The target is FliS, a flagellar export chaperone from Caldimicrobium sp. Its site is mostly helical, with hydrophobic side chains bordered by charged residues and a short loop.

Target sequence: MVRPQPRYLEKEVLSANPAAHVVLLYNRAIALLKQILMAESEEDEVKRVKIRAEAFSKVVDILNYLKACLNFEKGGEIAKNLNEIYEVLIEELIRASIRWDEKPVRDSIEILEKLRDAFYAIGRA

Starting minibinder, 91 residues: SNVIKQLFKDLLKFKKSKGLNYSSESLELLKKIKATDDPDEKNELIKAFLREELKTKEGRVAFAEGLKTNYKNFDPESRKELREYLLGAIQ

The two are predicted to dock like this:
Amino acid sequence: MVRPQPRYLEKEVLSANPAAHVVLLYNRAIALLKQILMAESEEDEVKRVKIRAEAFSKVVDILNYLKACLNFEKGGEIAKNLNEIYEVLIEELIRASIRWDEKPVRDSIEILEKLRDAFYAIGRA
Amino acid sequence: SNVIKQLFKDLLKFKKSKGLNYSSESLELLKKIKATDDPDEKNELIKAFLREELKTKEGRVAFAEGLKTNYKNFDPESRKELREYLLGAIQ
Repeated sequence: MVRPQPRYLEKEVLSANPAAHVVLLYNRAIALLKQILMAESEEDEVKRVKIRAEAFSKVVDILNYLKACLNFEKGGEIAKNLNEIYEVLIEELIRASIRWDEKPVRDSIEILEKLRDAFYAIGRA
Repeated sequence: SNVIKQLFKDLLKFKKSKGLNYSSESLELLKKIKATDDPDEKNELIKAFLREELKTKEGRVAFAEGLKTNYKNFDPESRKELREYLLGAIQ
């Protein structure tokens, strides 16, 4: 799924720097996970569940997209390691979405922030 | 590849600095790595150790932190190699 892009700046940055695209996806997933945590303050249970379900679905979509974008030929073992991390996060987040558990949500934020920082550092080189 | 060996070293350093433990499976792989002299076999054991570590949250955190730390601390050629692997992984 593709969002409308700012036409001449974002497109140039993403095509010239694949790591920047990955960083944007990590930041979006992190923001959605934080929204899932903040939904705890919503007192209406039906509304809280709906907010969480929509955000969980979007995070899982982002993680599946990141997984599908992996190049195992060029990335070798690193690509396999990233694939395993994404698979575990997806599994844990799906379980948390069915039976609410904030721990996998907090854990995913921590892991994704560290991965985002690594790709950001590499993209600046 | 120096990148896999350096990620291994950084993961060990991170877990030591945080007082984190290893599973019995990871400890067994560490023992094999230390006992192995053949470079190709040692490299495969290091890959297996890293995959075993990814089964726990603490290992995943240590791996991700190692990626960031390795890039900042590497000499220019090691940085180029890490960059090629990470960018290759997302191509």

All structures and binding outcomes here are computed predictions, not measurements. Each design is compared with its parent, the best design so far. Mutations are in the binder, as is any residue not marked as the target's.

## Design 1: N70V

True or false: does N70V bind less tightly than the parent?

Prediction: False; it binds more tightly. Neither side chain at this helix 4 position keeps contact with the target, so the benefit may be indirect. Elsewhere, L67 gains packing on target A118 and Y85 a hydrogen bond to the target G75 backbone, while L86 leaves target F119. N70V is carried forward.

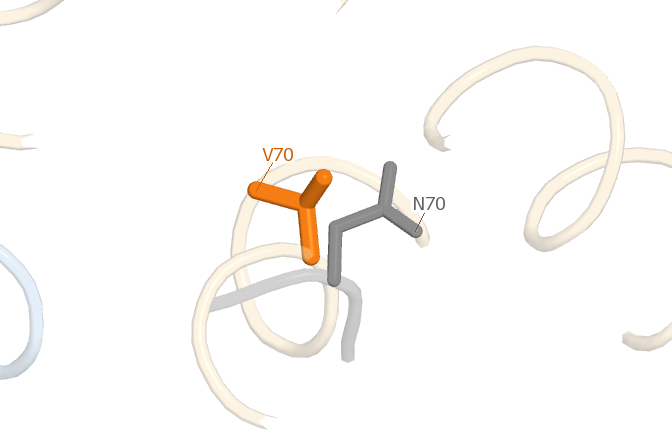
N70V, with no target residue near enough to draw; close-ups show old side chains gray, new ones orange and target residues blue. Throughout, dashed lines are the polar contacts of just the one model drawn; some don't hold up in repeat predictions, and the text doesn't count them.

## Design 2: I90V

What does I90V do to binding?

Prediction: It leaves binding about unchanged. The shorter helix 5 side chain loses target P18 but still rests against target V22 and F119, which apparently suffices. The parent stays.

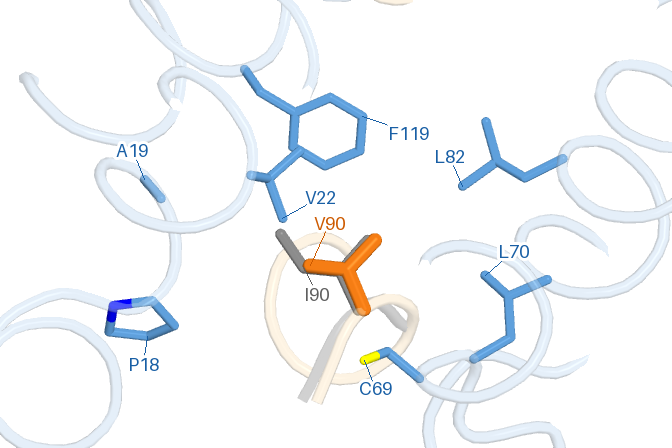
I90V with target P18, A19, V22 and F119.

## Design 3: R83K

Is it true that R83K would leave binding unaffected?

Prediction: No, binding would drop. In helix 5, R83 hydrogen-bonds to the backbone of target I122 and G123. Lysine still packs against target I122 but bonds to target A125 instead. L86 also loses target I78, so the cost may extend beyond position 83. The parent stays.

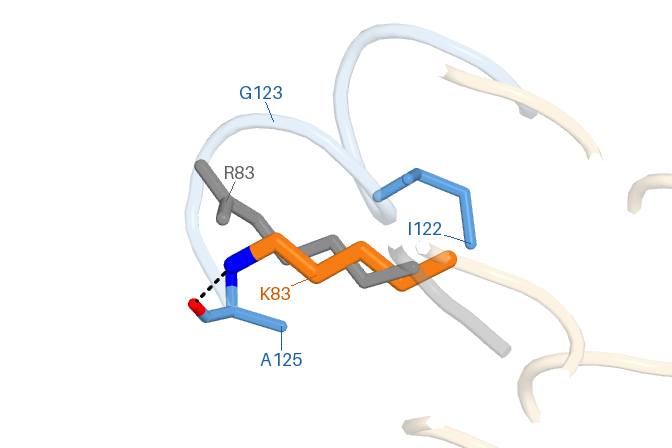
R83K with target I122, G123 and A125.

## Design 4: Y71F

Is Y71F worth pursuing?

Prediction: Not for binding, which is about the same. Without its hydroxyl, this helix 4 ring moves from target A121 to target A118 and I122. The binder shifts, and the contacts gained and lost seem to balance. The parent stays.

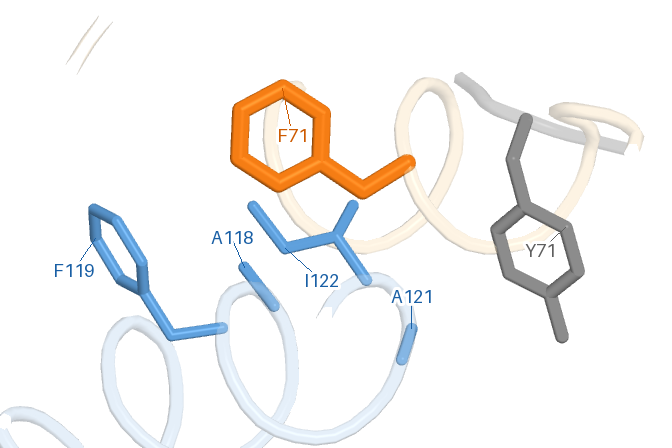
Y71F with target A118, F119, A121 and I122.

## Design 5: L87H

Is the effect of L87H on affinity positive, negative, or null?

Prediction: Negative. In helix 5, L87 sits against target A19 and I122, whereas the more polar histidine only grazes target A19. Lost packing is a likely cause, along with R83 losing its hydrogen bond to target I122. The mutation is dropped.

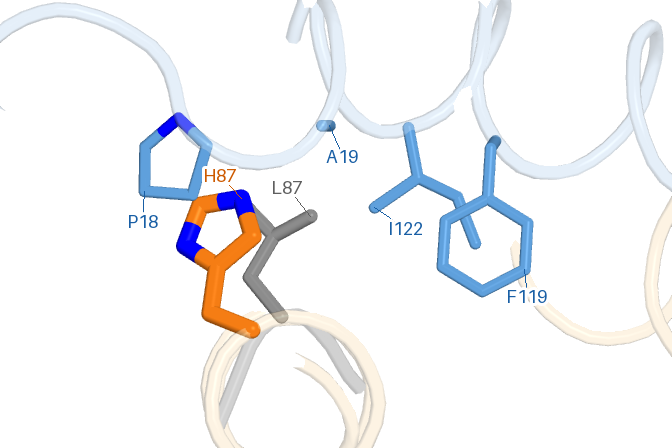
L87H with target P18, A19, F119 and I122.

## Design 6: L54G, Y71F, Y85E

True or false: does this variant bind less tightly than the parent?

Prediction: True. Glycine removes the helix 3 side chain that covers target N81, E84 and I85. In helix 5, E85 trades tyrosine's packing on target G75 and I78 for target K74. Y71F is neutral alone, so suspicion falls on these losses of hydrophobic surface. The parent stays.

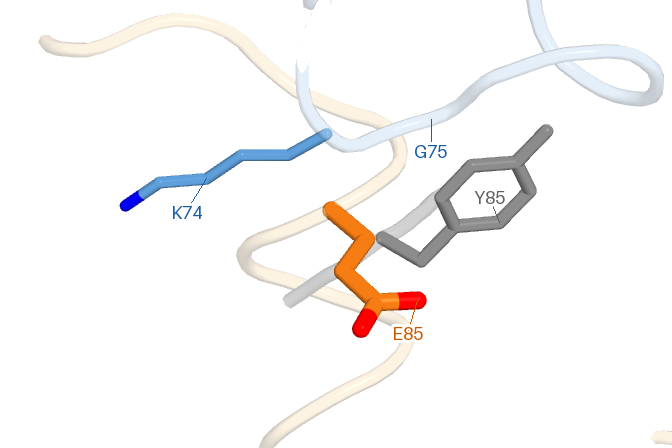
Y85E with target K74 and G75, the old binder overlaid on the new pose.

## Design 7: L7F, Y71F, K72Q

What do these mutations do to binding?

Prediction: They enhance it. F7, like L7, only brushes target I78; F71 moves from target A121 to target I122 and A125; Q72 just reaches target A121. Meanwhile F8 replaces its helix 1 neighbour I4 against target E77 and I78, and F63 also meets target I78. This repacking may explain the gain, but no single mutation can be credited. This design becomes the parent.

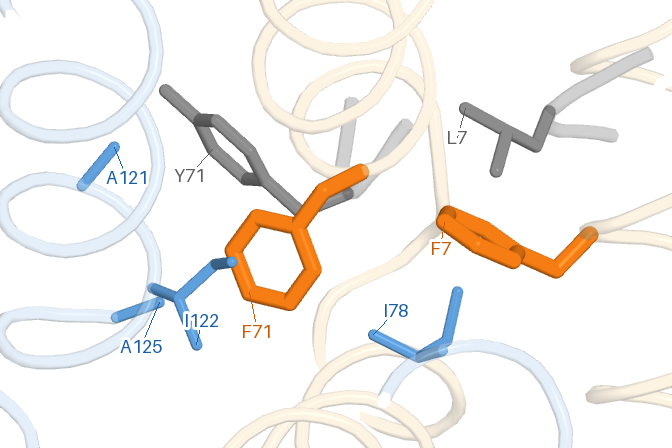
Y71F and L7F with target I78, A121, I122 and A125.

## Design 8: A64G

Is it true that A64G would leave binding unaffected?

Prediction: No, binding would drop sharply. The A64 methyl group fits against target K114 and L115, which glycine hardly reaches. Glycine may also loosen helix 4, and F8 loses its target contacts. The parent stays.

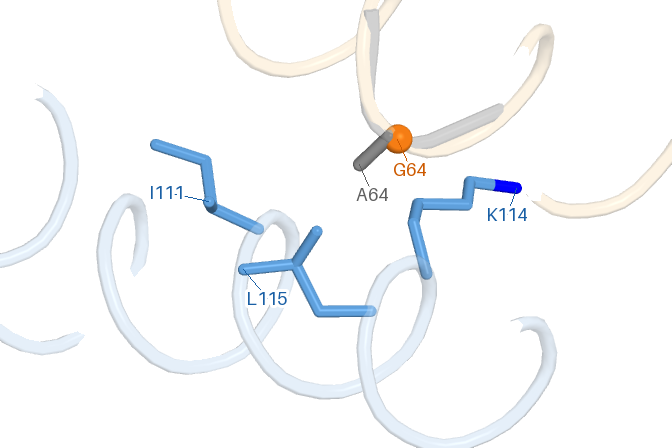
A64G with target I111, K114 and L115.

## Design 9: F8L

Is F8L worth pursuing for binding?

Prediction: No, it binds far worse. The ring lies against target E77 and I78, while leucine makes no lasting contact, and F63 loses target I78 too. Reach and shape seem to matter here beyond hydrophobicity. F8 is kept.

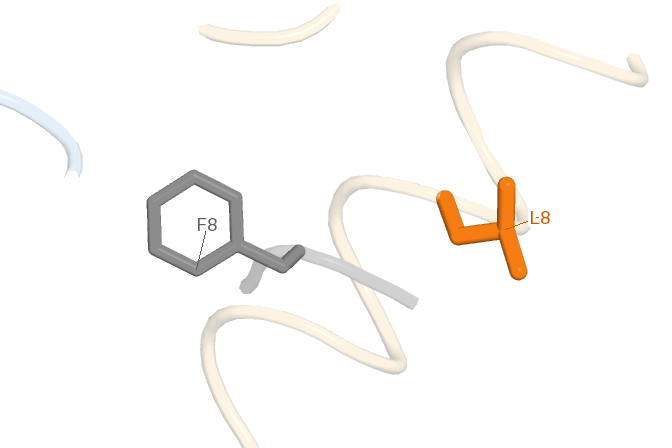
F8L, the old binder overlaid on the new pose, with no target residue near enough to draw.

## Design 10: L54R, L67I, Y85H

Is their combined effect on affinity positive, negative, or null?

Prediction: Strongly negative. R54 adds a hydrogen bond to target N81 and a salt bridge to target E84, and I67 settles against target A118. However, H85 lacks tyrosine's contacts with target G75, and F8 disengages. The new polar contacts apparently cannot compensate. The parent stays.

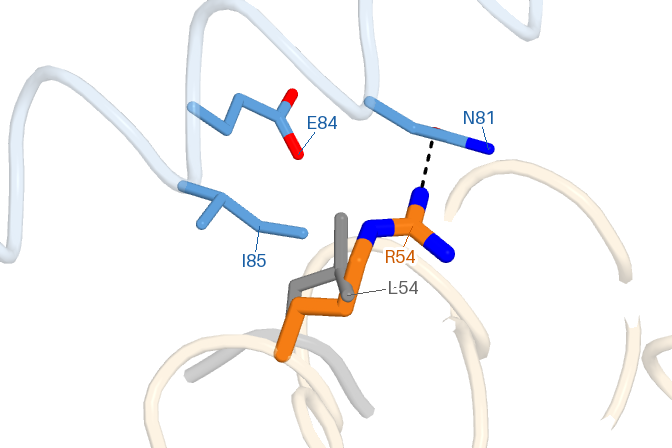
L54R with target N81, E84 and I85.

## Design 11: F8L, A64G, R83K

True or false: does this variant bind less tightly than the parent?

Prediction: True, far less tightly. L8 loses target E77 and I78, G64 scarcely meets target K114 and L115, and K83 lacks the hydrogen bond to target I122. F8L and A64G are each very costly alone, so the result says little about R83K. None is kept.

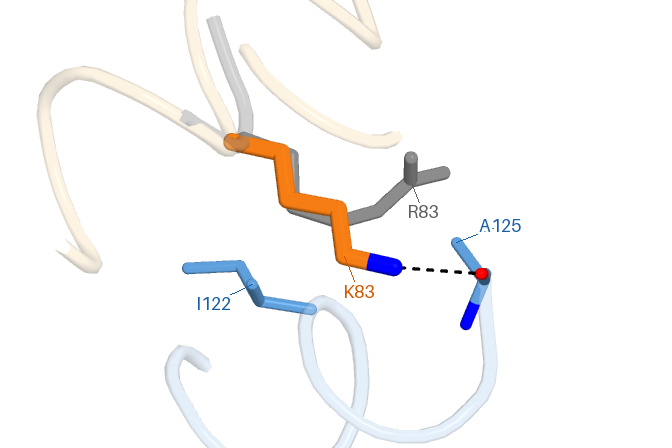
R83K with target I122 and A125.

## Design 12: K47A, R51K, I90L

What do these mutations do to binding?

Prediction: They impair it greatly. In helix 3, A47 still touches target E77, but K51 loses arginine's salt bridge to it despite having the same charge. L90 leaves target V22 and F119 for target L14, keeping target P18. The binder shifts and F8 disengages, so the cause cannot be isolated. The parent stays.

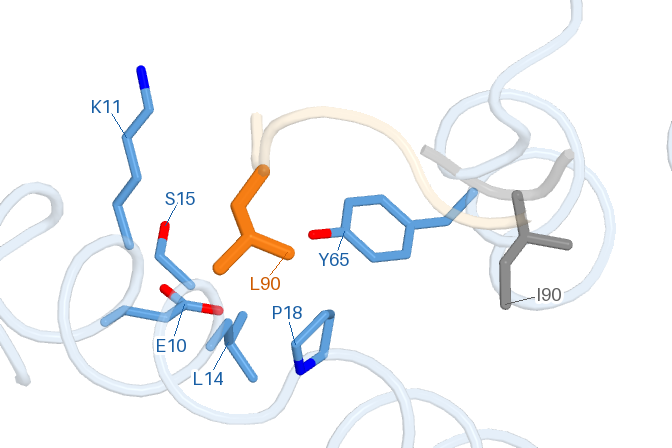
I90L with target L14, P18 and nearby residues, the old binder overlaid on the new pose.

## Design 13: K68E, R83S, L87K

Is it true that these mutations would leave binding unaffected?

Prediction: Yes, essentially unaffected. E68 keeps packing on target D117 and A118 despite facing a like charge. S83 retains the backbone hydrogen bond to target I122. K87 loses target F119 and I122 but lies against target P18 and A19, perhaps using its long carbon chain. These surviving contacts may explain the tolerance. The parent stays.

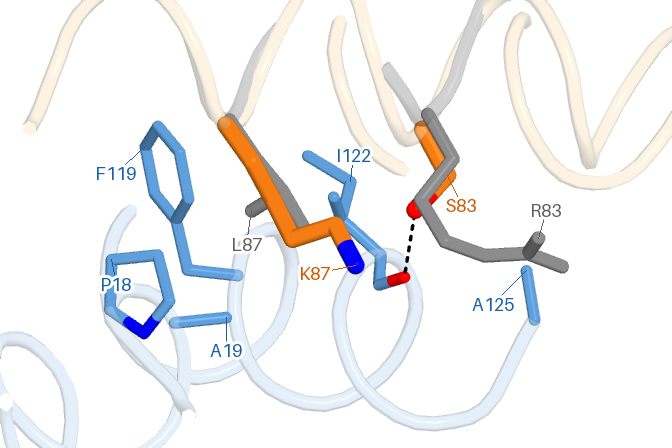
L87K and R83S with target P18, A19, F119, I122 and A125.

## Design 14: L87M, G88L, A89Q

Is this variant worth pursuing for binding?

Prediction: No, it binds far worse. M87 exchanges target A19 and I122 for target V22, and L88 presses on target N71 and K74. Q89 meets target C69 but loses alanine's backbone hydrogen bond with target N71 and its packing on target G75, I78 and A79. Added bulk plausibly disturbs the fit at this loop, and F8 also disengages. The parent stays.

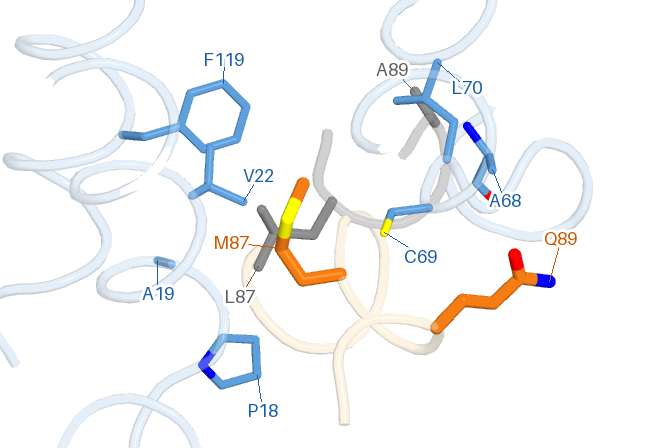
A89Q and L87M with target A19, V22, C69 and F119, the old binder overlaid on the new pose.

## Design 15: R51N, L54P, V61W

Is their combined effect on affinity positive, negative, or null?

Prediction: Strongly negative. N51 cannot form the salt bridge with target E77. P54 loses target I85 and may distort helix 3. In helix 4, W61 gains a hydrogen bond to target E110 but loses target I111. F8 comes away too, and any of these changes could contribute. None is kept.

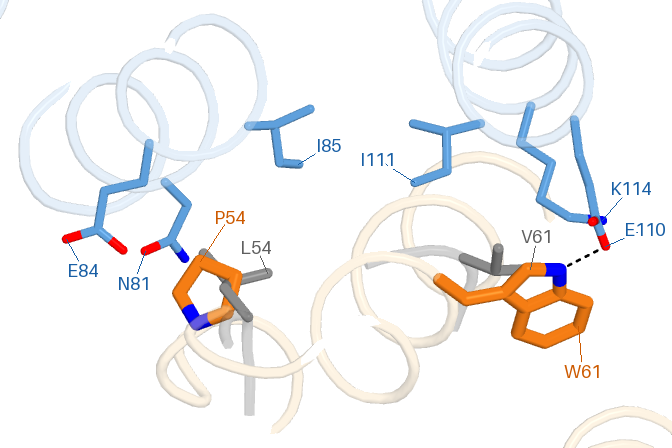
V61W and L54P with target N81, E84, I85, E110, I111 and K114.

## Design 16: R83K

True or false: does R83K bind less tightly than the current parent?

Prediction: False; binding is roughly equal. Arginine hydrogen-bonds to the backbone of target I122 and A125, lysine to that of target G123 and A125. Unlike in design 3, other contacts hold, which may be why the same mutation is now tolerated. The parent stays.

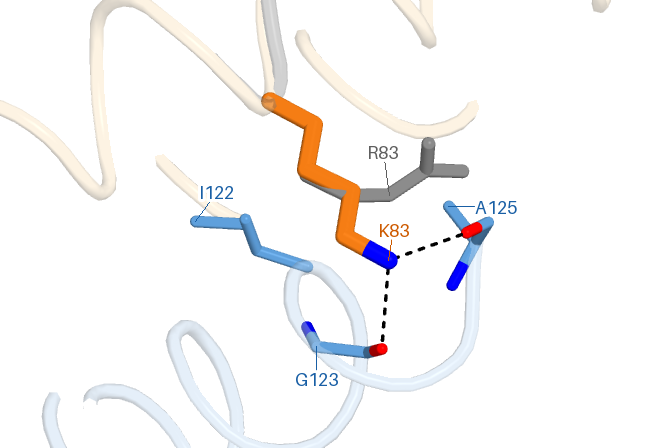
R83K with target I122, G123 and A125.

## Design 17: L54I, V61I, G88E

What do these mutations do to binding?

Prediction: They impair it greatly. I54 keeps leucine's partners, I61 loses target I111, and E88 packs against target K74, which glycine only skims. These modest changes do not readily explain the drop, though F8 again loses target E77 and I78. The parent stays.

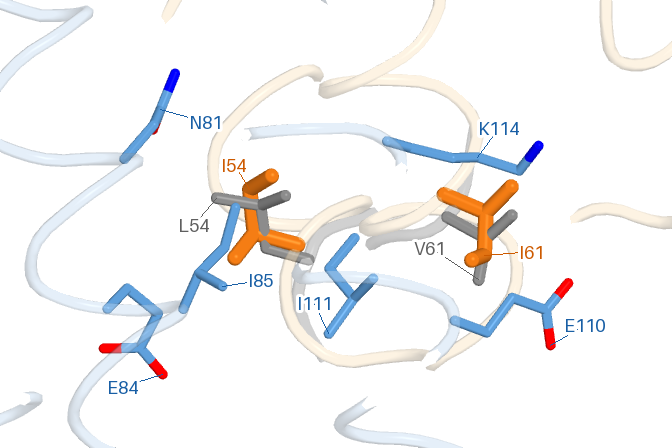
L54I and V61I with target N81, E84, I85, E110, I111 and K114.

## What FliS wants from a binder

The best overall is design 7, carrying L7F, N70V, Y71F and K72Q. It is predicted to bind far better than the start, with a confidently modelled interface.

Final sequence: SNVIKQFFKDLLKFKKSKGLNYSSESLELLKKIKATDDPDEKNELIKAFLREELKTKEGRVAFAEGLKTVFQNFDPESRKELREYLLGAIQ

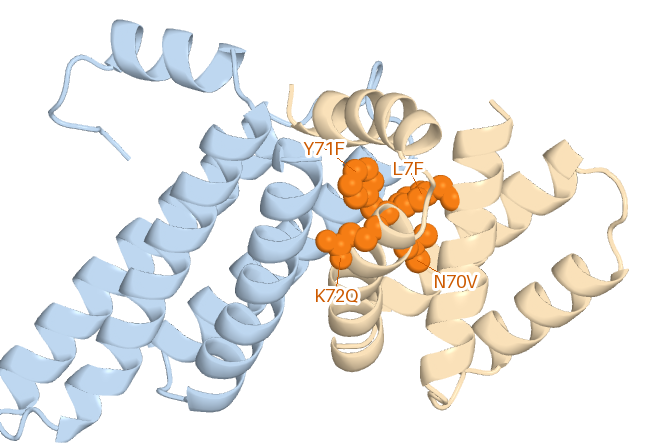
The final complex, with the target pale blue, the binder pale orange and side chains that differ from the start as orange spheres.

The predictions favor hydrophobic cover over target I78, supplied by F8, F63, Y85 and L86. F8 loses its contacts in every design with a large predicted drop, even when the mutations lie elsewhere. Alanine is favored over glycine at 64, against target K114 and L115.

Combined mutations suggest, less firmly, keeping leucine at 54 against target I85, valine at 61 against target I111, arginine at 51 for target E77, tyrosine at 85, and small residues at 88 and 89 beside the target loop. Isoleucine or valine at 90 suits target V22 and F119. K57 pairs with target D107 and E110, and R60 with target E92, though neither is tested.

Positions 68, 83 and 87 tolerate some change, depending on context. The predictions argue against leucine at 8, glycine at 64 and histidine at 87, and against accepting new polar contacts at the expense of close packing.